Side-chain swaps in an antibody Fv against a Deinococcus DUF3052 protein

The target was a DUF3052 domain-containing protein from Deinococcus, or possibly one domain of it.

Target sequence: MHLKPELRIQVFGEPQPTPEEHITGNTTADPDAVVAHAHNQQELEALLPDLRGAIKKNTLIWLLYPKGNKAFHRDTIHTFMRTQGLQGTSMISVDKIWSAMRFKMLD

Starting antibody: VH: QVQLVQSGAEVKKPGSSVKVSCKASGYTLASYALHWVRQAPGQGLEWMGVIFPSLDILDYNQRFKGRVTITADESTSTAYMELSSLRSEDTAVYYCAREADDENYLDYWGQGTLVTVSS VL: DIVMTQTPLSLSVTPGQPASISCRSSRSYFFGFAYLEVHWYLQKPGQSPQLLIYKVDDRAIGVPDRFSGSGSGTDFTLKISRVEAEDVGVYYCSQKFLNSVTFGQGTKLEIK

Folding the sequences together gives this model.
């Protein structure tokens, strides 16, 4: 994940359990990066309208998702986000609980 | 049982191309990231690129400046790495390696393919 | 880009004695959810690299408990409490950042 403290960061969703030294966000207007947390498909769908309202062409987009959920994992997340006009560009392991996928806007 | 079996050694002339294959068994090739790593004689490991078919991820080490092409064929469970415009410095053992599910480490490695570039 | 620096680059160890290998990363992320994890690989003579330690301190399957990993931030260490003859080879630390993987230079372990 390529985030720096000086970036204007908007955070979506509830990060439970919270990763160590978690970013809590520092802006809701015109962010340089959005960081979303979703435990399942329903949470992802619920946060998307507000996330889409916050992003622009060059906005960094990260989605954190929990490891070990067969019903909600990188493949199902990527397939769904493609239908929403978002293409996965990288995936990282954050810790023993969380993974993160980076997206860009299709177009 | 996960296994990565690579094509055999090759001897190439400068300016030509080489295409190394990596046949995956015991898992679905498209569902995991597959990396290519090379090792020149007596040297360390150098990352070349990655393909993650189900996520549409394809990325390369910029050091190779477009000389590397990585592909995957799910119907044969085989990935390929092609290196063009070969130089003597490209003499190395080329490895494919699988990234573990939802992780950042390489859990299975192919046996390696020696590519020798000489006049 | 990440640079990973291993020290020492070679070790010669009497069997039964400990060994320690350091790995320093040029980059660490402290933004709450993006920790750079270090992994260790062993390449025995004539073989492919194999996973030894992952996620700083977890041993891969079949790896004896005389191998341990530790560290945080930019500084990581691999320890062998008692070196045995089968431990001969080159040890590499590694990190992934975005899509790319970086390796240290390698540390060659030999038996004295």
């Amino acid at each position: 994940m390529h985030l720096k403290p000086e970036l204007r960061i908007q955070v979506f969703g509830e990060p439970q359990p919270t990763p160590e030294e978690h970013i809590t966000g520092n802006t809701t207007a015109d962010p340089d990066a959005v960081v979303a947390h979703a435990h399942n498909q329903q949470e992802l769908e619920a946060l998307l309208p507000d996330l889409r309202g916050a992003i622009k062409k060059n906005t960094l987009i990260w989605l954190l998702y929990p490891k070990g959920n067969k019903a909600f994992h990188r493949d199902t997340i990527h397939t769904f986000m493609r239908t929403q006009g978002l293409q996965g560009t990288s995936m990282i392991s954050v810790d023993k609980i969380w993974s993160a996928m980076r997206f860009k806007m299709l177009d | 049982q996960v296994q990565l079996v690579q094509s055999g050694a090759e001897v190439k002339k400068p300016g030509s191309s080489v295409k190394v294959s990596c046949k995956a068994s015991g898992y679905t090739l498209a569902s995991y990231a597959l990396h290519w790593v090379r090792q020149a004689p007596g040297q360390g490991l150098e990352w070349m690129g990655v393909i993650f078919p189900s996520l549409d991820i394809l990325d390369y080490n910029q050091r190779f400046k477009g000389r590397v092409t990585i592909t995957a064929d799910e119907s044969t469970s085989t990935a390929y790495m092609e290196l063009s415009s070969l130089r003597s410095e490209d003499t190395a053992v080329y490895y494919c390696a699988r990234e573990a599910d939802d992780e950042n480490y390489l859990d299975y490695w192919g046996q390696g393919t020696l590519v020798t570039v000489s006049s | 880009d990440i640079v990973m620096t291993q020290t020492p680059l070679s070790l010669s160890v009497t069997p039964g004695q400990p060994a320690s290998i350091s790995c320093r990363s040029s980059r660490s992320y402290f933004f709450g959810f993006a920790y750079l994890e270090v992994h260790w690989y062993l390449q025995k003579p004539g073989q492919s690299p194999q996973l030894l330690i992952y996620k700083v301190d977890d041993r891969a399957i079949g790896v004896p408990d005389r191998f341990s990993g530790s560290g945080s931030g930019t500084d990581f260490t691999l320890k062998i409490s008692r070196v045995e003859a089968e431990d001969v080879g080159v040890y590499y630390c590694s990190q992934k950042f975005l899509n790319s993987v970086t390796f240290g230079q390698g540390t060659k372990l030999e038996i004295k």

The site ran from a helix bearing Arg74 and His78, across the strand from Thr89 to Ser93, to a hydrophobic surface including Val35, Trp62 and Leu64. All structures and binding outcomes here were computed, not measured.

Residues are numbered sequentially along each chain, not by an antibody scheme. Antibody residues are marked VH or VL, and unmarked residues belong to the target. Each candidate was built on and compared with the parent sequence, the best design up to that point.

1. VL F31L, when placed in the parent sequence, left predicted binding about where it was. In CDR-L1, VL Phe31 had rested against Leu3, whereas the leucine lay against Trp62. One hydrophobic contact apparently substituted for another, and the swap was not kept.

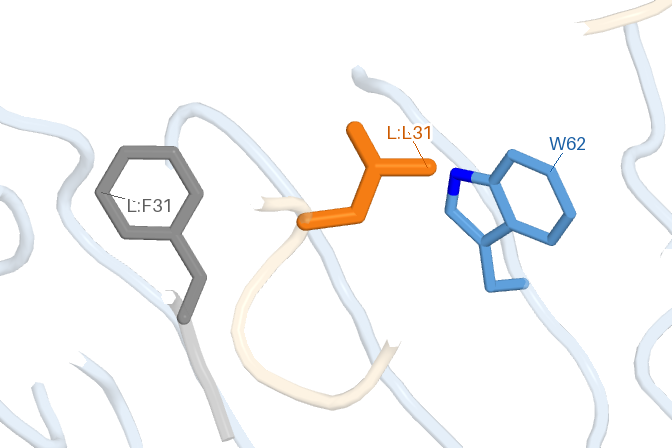
VL F31L beside Trp62, with the old binder laid onto the new pose; in the close-ups the old side chain is gray, the new one orange and target residues blue. Dashes in these pictures mark polar contacts in a single prediction; the text counts only contacts that most of the models share.

2. For the VL Y35F/D58E variant, predicted affinity stayed roughly level. Without its hydroxyl, the CDR-L1 ring at VL 35 moved its contact from Glu20 to Glu21. In CDR-L2, the longer glutamate did not maintain the salt bridge that VL Asp58 had made with Lys96, and VH Ser54 lost its hydrogen bonds to Asp75 and His78. These polar contacts seemed to contribute little on balance, although the paired swaps could have masked each other. Neither was retained.

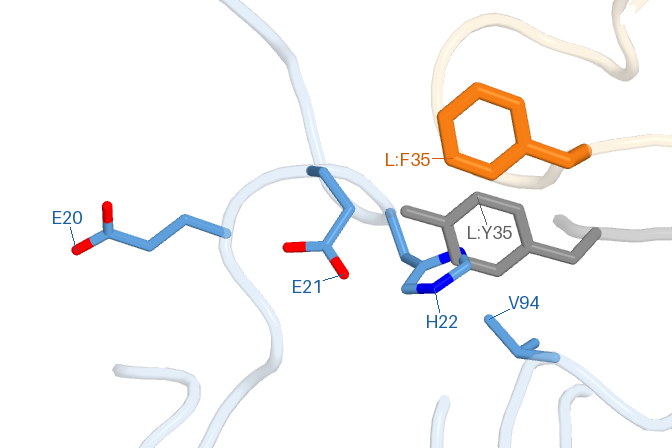
VL Y35F with Glu20, Glu21, His22 and Val94.

3. As for VH S54L, the antibody was predicted to bind about as well as before. This CDR-H2 swap exchanged the serine's hydrogen bonds to Asp75 and His78 for simple packing against Asp75. VH Leu55 also lost its backbone bond to His78, while VL Asp57 gained a salt bridge with Lys96 and other packing appeared. Gains and losses may have cancelled, and the serine stayed.

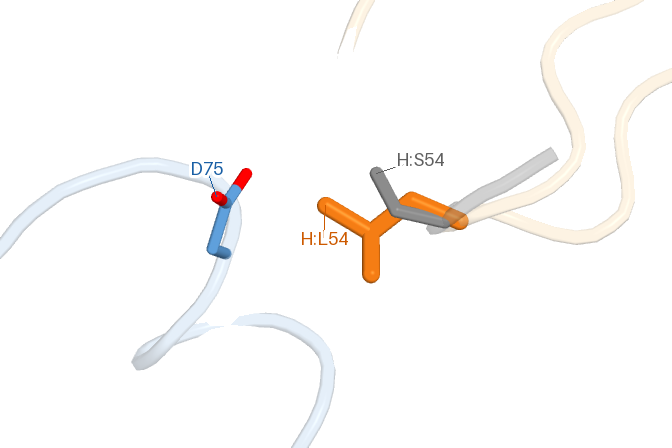
VH S54L next to Asp75.

4. The affinity prediction for VL F33Y was a decline from the parent sequence. VL Phe33 of CDR-L1 had sat among Val35, Leu64 and Val94. Tyrosine added a hydrogen bond to His37 but gave up Val35, and neighboring VL rings picked up new contacts. A hydroxyl is costly to strip of water, and in such nonpolar surroundings the new bond probably did not repay that cost. Phenylalanine was kept.

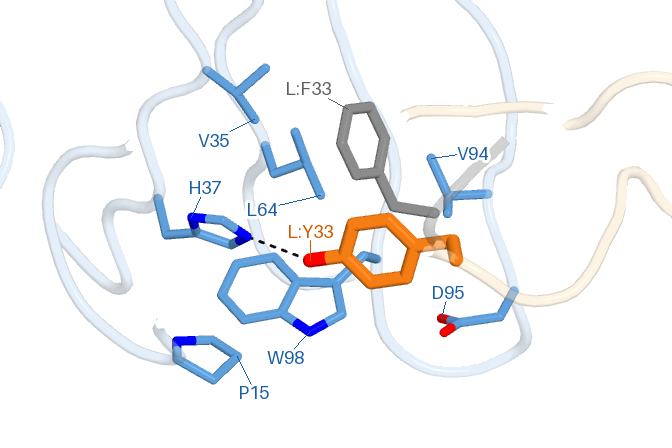
VL F33Y with nearby residues including Val35, His37, Leu64 and Val94.

5. Relative to the parent sequence, VH N104D/VL Y35I weakened the predicted association. In CDR-H3, aspartate preserved the hydrogen bond from VH Asn104 to the Ser93 backbone but lost its packing against Ile92 and Ser93. Isoleucine at VL 35 found no lasting partner where tyrosine had met Glu20. A charge against the strand, the missing ring or both could have been responsible, and the pair was dropped.

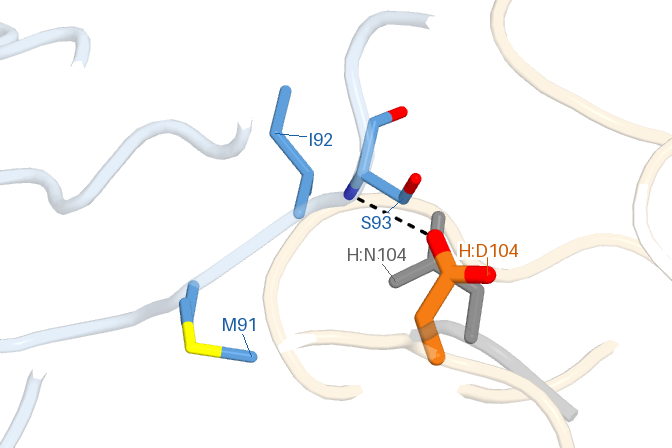
VH N104D alongside Met91, Ile92 and Ser93.

6. VL G32W, introduced into the parent sequence, shifted predicted binding favorably. With no side chain, this CDR-L1 glycine had only grazed Glu21, His22 and Ile23. Tryptophan spread its indole against Ile9 and Val11 on a strand and Ile23 in a loop. Covering these aliphatic side chains with a broad ring was the likely source of the gain. This candidate became the parent sequence.

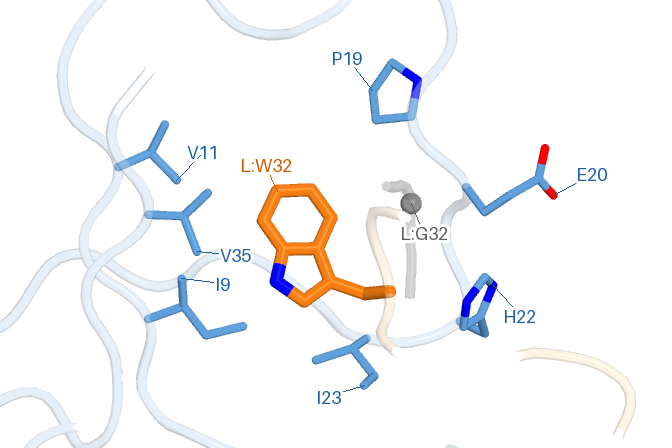
VL G32W with residues including Ile9, Val11 and Ile23, the old binder laid onto the new pose.

7. For the VH D56L variant, computed affinity fell. VH Asp56 in CDR-H2 had formed a salt bridge with Arg82, which leucine could only lean against. Farther away, VL Glu37 lost a hydrogen bond to Ser93. The arginine appeared better served by an opposite charge than by a hydrocarbon, so the aspartate remained.

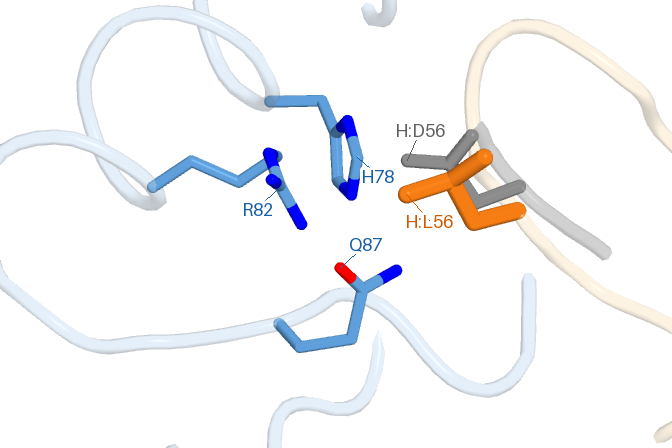
VH D56L with His78, Arg82 and Gln87.

8. With VH L55F/VL A34L, the antibody ended up binding better in the model. In CDR-H2, VH Leu55 had contacted His78 and Met101. Phenylalanine left Met101 but spanned Arg74, Asp75, His78 and Met91, keeping the backbone bond to Gln87. In CDR-L1, leucine reached Ile92 as well as Val94, which the alanine had already touched. VH Phe52 also gained Met91, although VH Ser54 lost its hydrogen bonds. Fuller nonpolar coverage around Met91 and Ile92 plausibly explained the gain, but neither swap was tested alone. Both entered the parent sequence.

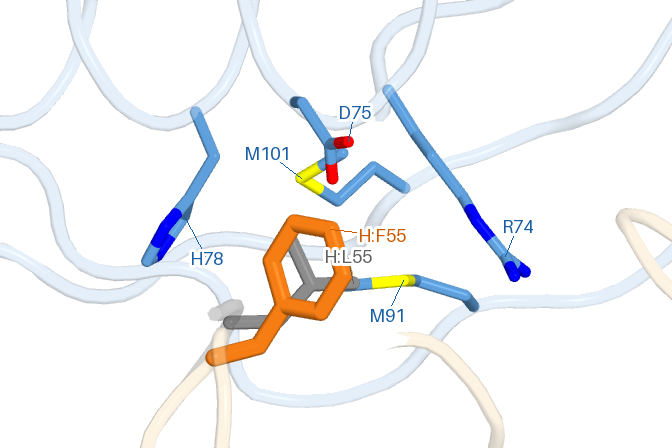
VH L55F with Arg74, Asp75, His78, Met91 and Met101.

9. The affinity forecast for VL N99D was a steep drop from the parent sequence. VL Asn99 in CDR-L3 had hydrogen-bonded to the Thr89 backbone and to Ser90, while also packing against Ser90. Aspartate retained only the Ser90 hydrogen bond. It has nearly the same shape but lacks the amide's donor group, so placing a poorly satisfied charge against the strand may have contributed to the loss. The swap was rejected.

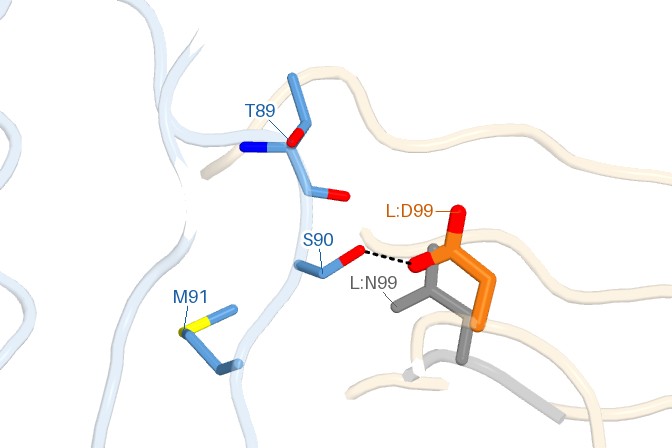
VL N99D beside Thr89, Ser90 and Met91.

10. Compared with the parent sequence, VH S31P did not appreciably alter the predicted association. The backbone of this CDR-H1 serine had hydrogen-bonded to Arg74, which proline merely brushed. That bond seemed dispensable, but proline offered no advantage and was not adopted.

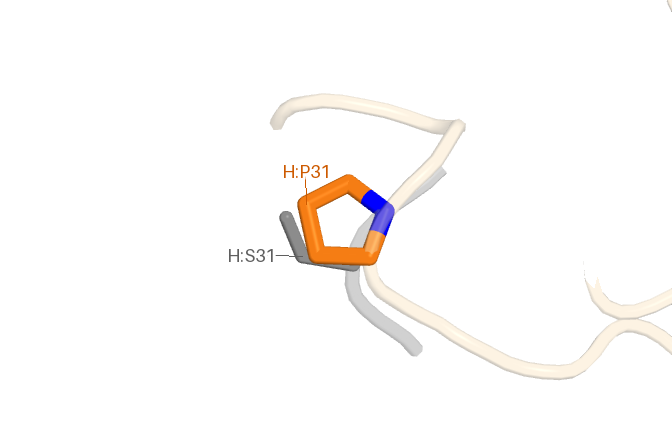
VH S31P, with no target residue near enough to be drawn.

11. VH A33Q, once placed in the parent sequence, moved predicted binding in a favorable direction. The CDR-H1 alanine had made no consistent contact, whereas glutamine reached the Met91 backbone with a hydrogen bond. In CDR-H3, VH Asp102 gained a salt bridge with Arg74, packing against Met91 and a backbone-to-backbone bond with Ser93. Meanwhile, VH Ser31 and VH Phe52 let go of Arg74, and VH Phe55 of Asp75. The benefit may have come as much from this reseating of CDR-H3 as from the glutamine's own bond. The swap was carried forward.

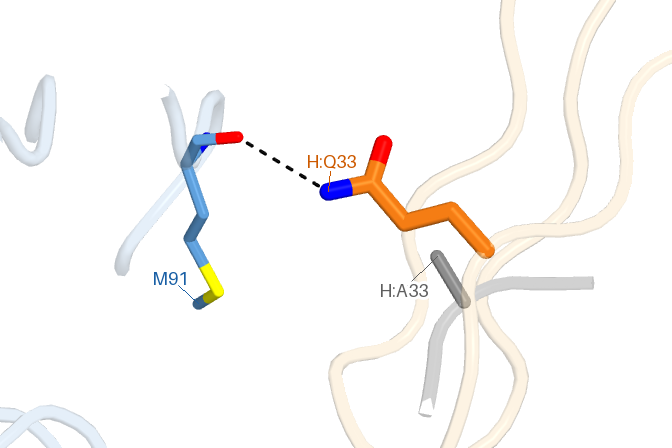
VH A33Q next to Met91.

12. For the VH D102M variant, expected affinity went down. Methionine still lay against Arg74 and Met91, but the aspartate's salt bridge to Arg74 and its backbone bond with Ser93 were gone. Packing alone apparently could not replace these polar links, and the parent sequence stood.

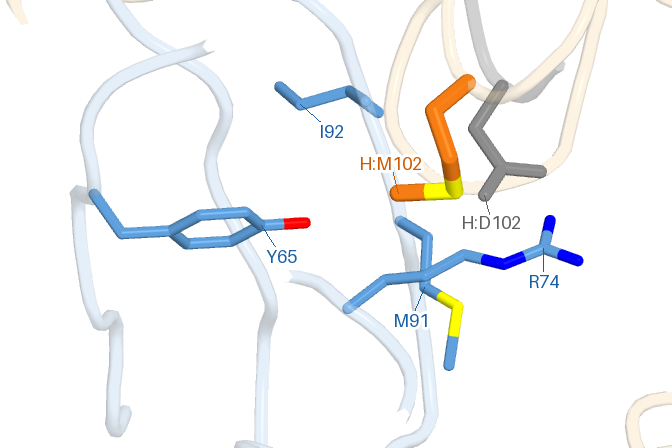
VH D102M with Tyr65, Arg74, Met91 and Ile92.

13. As for VH Q33K, the antibody was predicted to bind worse. Lysine bonded to the Met91 backbone just as glutamine had. However, VH Asp102 lost its contacts with Arg74, Met91 and Ser93, and those that glutamine had displaced returned. Reaching Met91 was therefore not sufficient, and the positive charge may have disturbed the CDR-H3 arrangement that the neutral amide supported. Glutamine was retained.

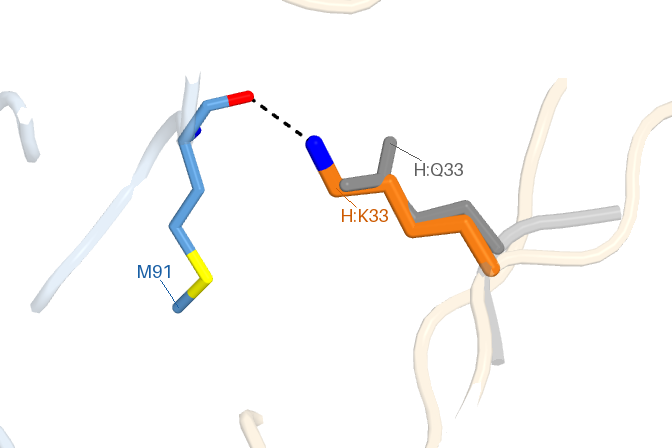
VH Q33K next to Met91.

14. The computed affinity of VH E103I marked a decline from the parent sequence. VH Glu103 in CDR-H3 had paired with Lys67 and hydrogen-bonded to Ser93. Isoleucine could do neither and hardly reached Ser93. VH Gln33 also lost its Met91 bond, and VH Asp102 its hold on Arg74 and Met91, suggesting that the glutamate helped position this whole group. The swap was discarded.

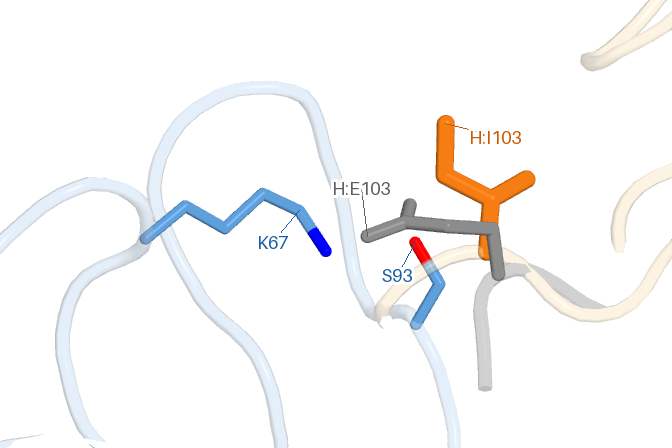
VH E103I with Lys67 and Ser93.

15. Against the parent sequence, VL N99H loosened the modelled association. Histidine reproduced the asparagine's hydrogen bonds to the Thr89 backbone and Ser90, along with its packing, so the contacts did not explain the decline. Together with the aspartate result, this suggested a position suited to a small, neutral amide. Asparagine stayed.

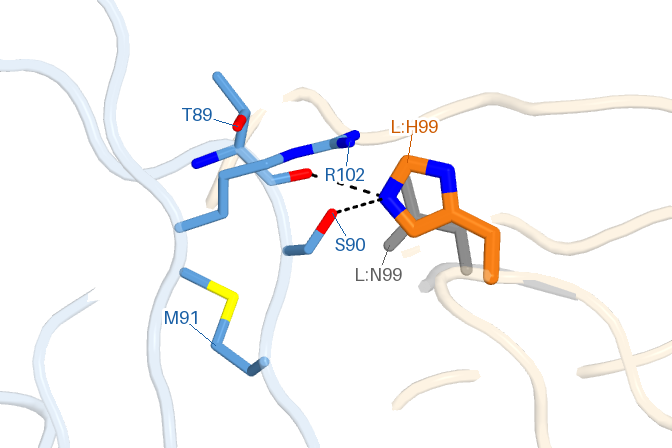
VL N99H with Thr89, Ser90, Met91 and Arg102.

The best design overall was candidate 11, carrying VH A33Q/L55F and VL G32W/A34L. It was predicted to bind far better than the starting antibody, with a confidently modelled interface.

Final antibody: VH: QVQLVQSGAEVKKPGSSVKVSCKASGYTLASYQLHWVRQAPGQGLEWMGVIFPSFDILDYNQRFKGRVTITADESTSTAYMELSSLRSEDTAVYYCAREADDENYLDYWGQGTLVTVSS VL: DIVMTQTPLSLSVTPGQPASISCRSSRSYFFWFLYLEVHWYLQKPGQSPQLLIYKVDDRAIGVPDRFSGSGSGTDFTLKISRVEAEDVGVYYCSQKFLNSVTFGQGTKLEIK

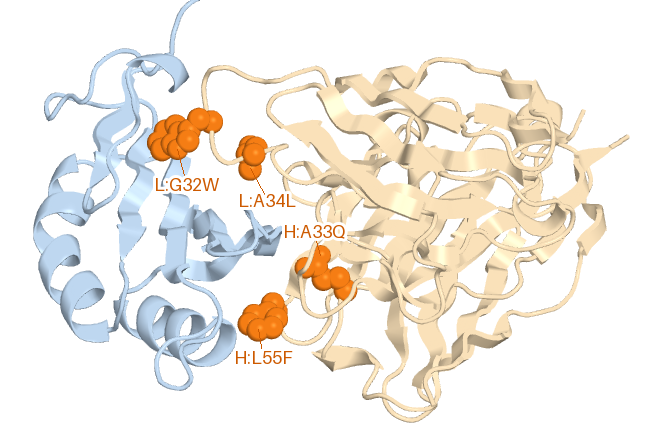
The whole final complex, with the target pale blue, the antibody pale orange and side chains that differ from the start as orange spheres.

For this target, the predictions favored large nonpolar side chains in CDR-L1. In the final model, VL Trp32 covered Val11, Pro17, Glu21, Ile23 and Val35, while VL Phe33 lay against Val35, Trp62, Leu64 and Val94. VL Leu34, by then against Trp62, and VH Phe55, against Arg74, His78 and Met91, were favored as a pair.

Along the Thr89 to Ser93 strand, the predictions favored neutral amides able to bond to the backbone: VH Gln33, VL Asn99 and, less certainly, VH Asn104. Near the basic residues they favored acids, with VH Asp102 facing Arg74, VH Glu103 facing Lys67, and VH Asp56, which had paired with Arg82 when tested. VH 31, VH 54 and VL 31 tolerated the swaps tried.

The predictions argued against hydrophobic replacements for those acids, a hydroxyl on VL Phe33, lysine at VH 33, and histidine or especially aspartate at VL 99.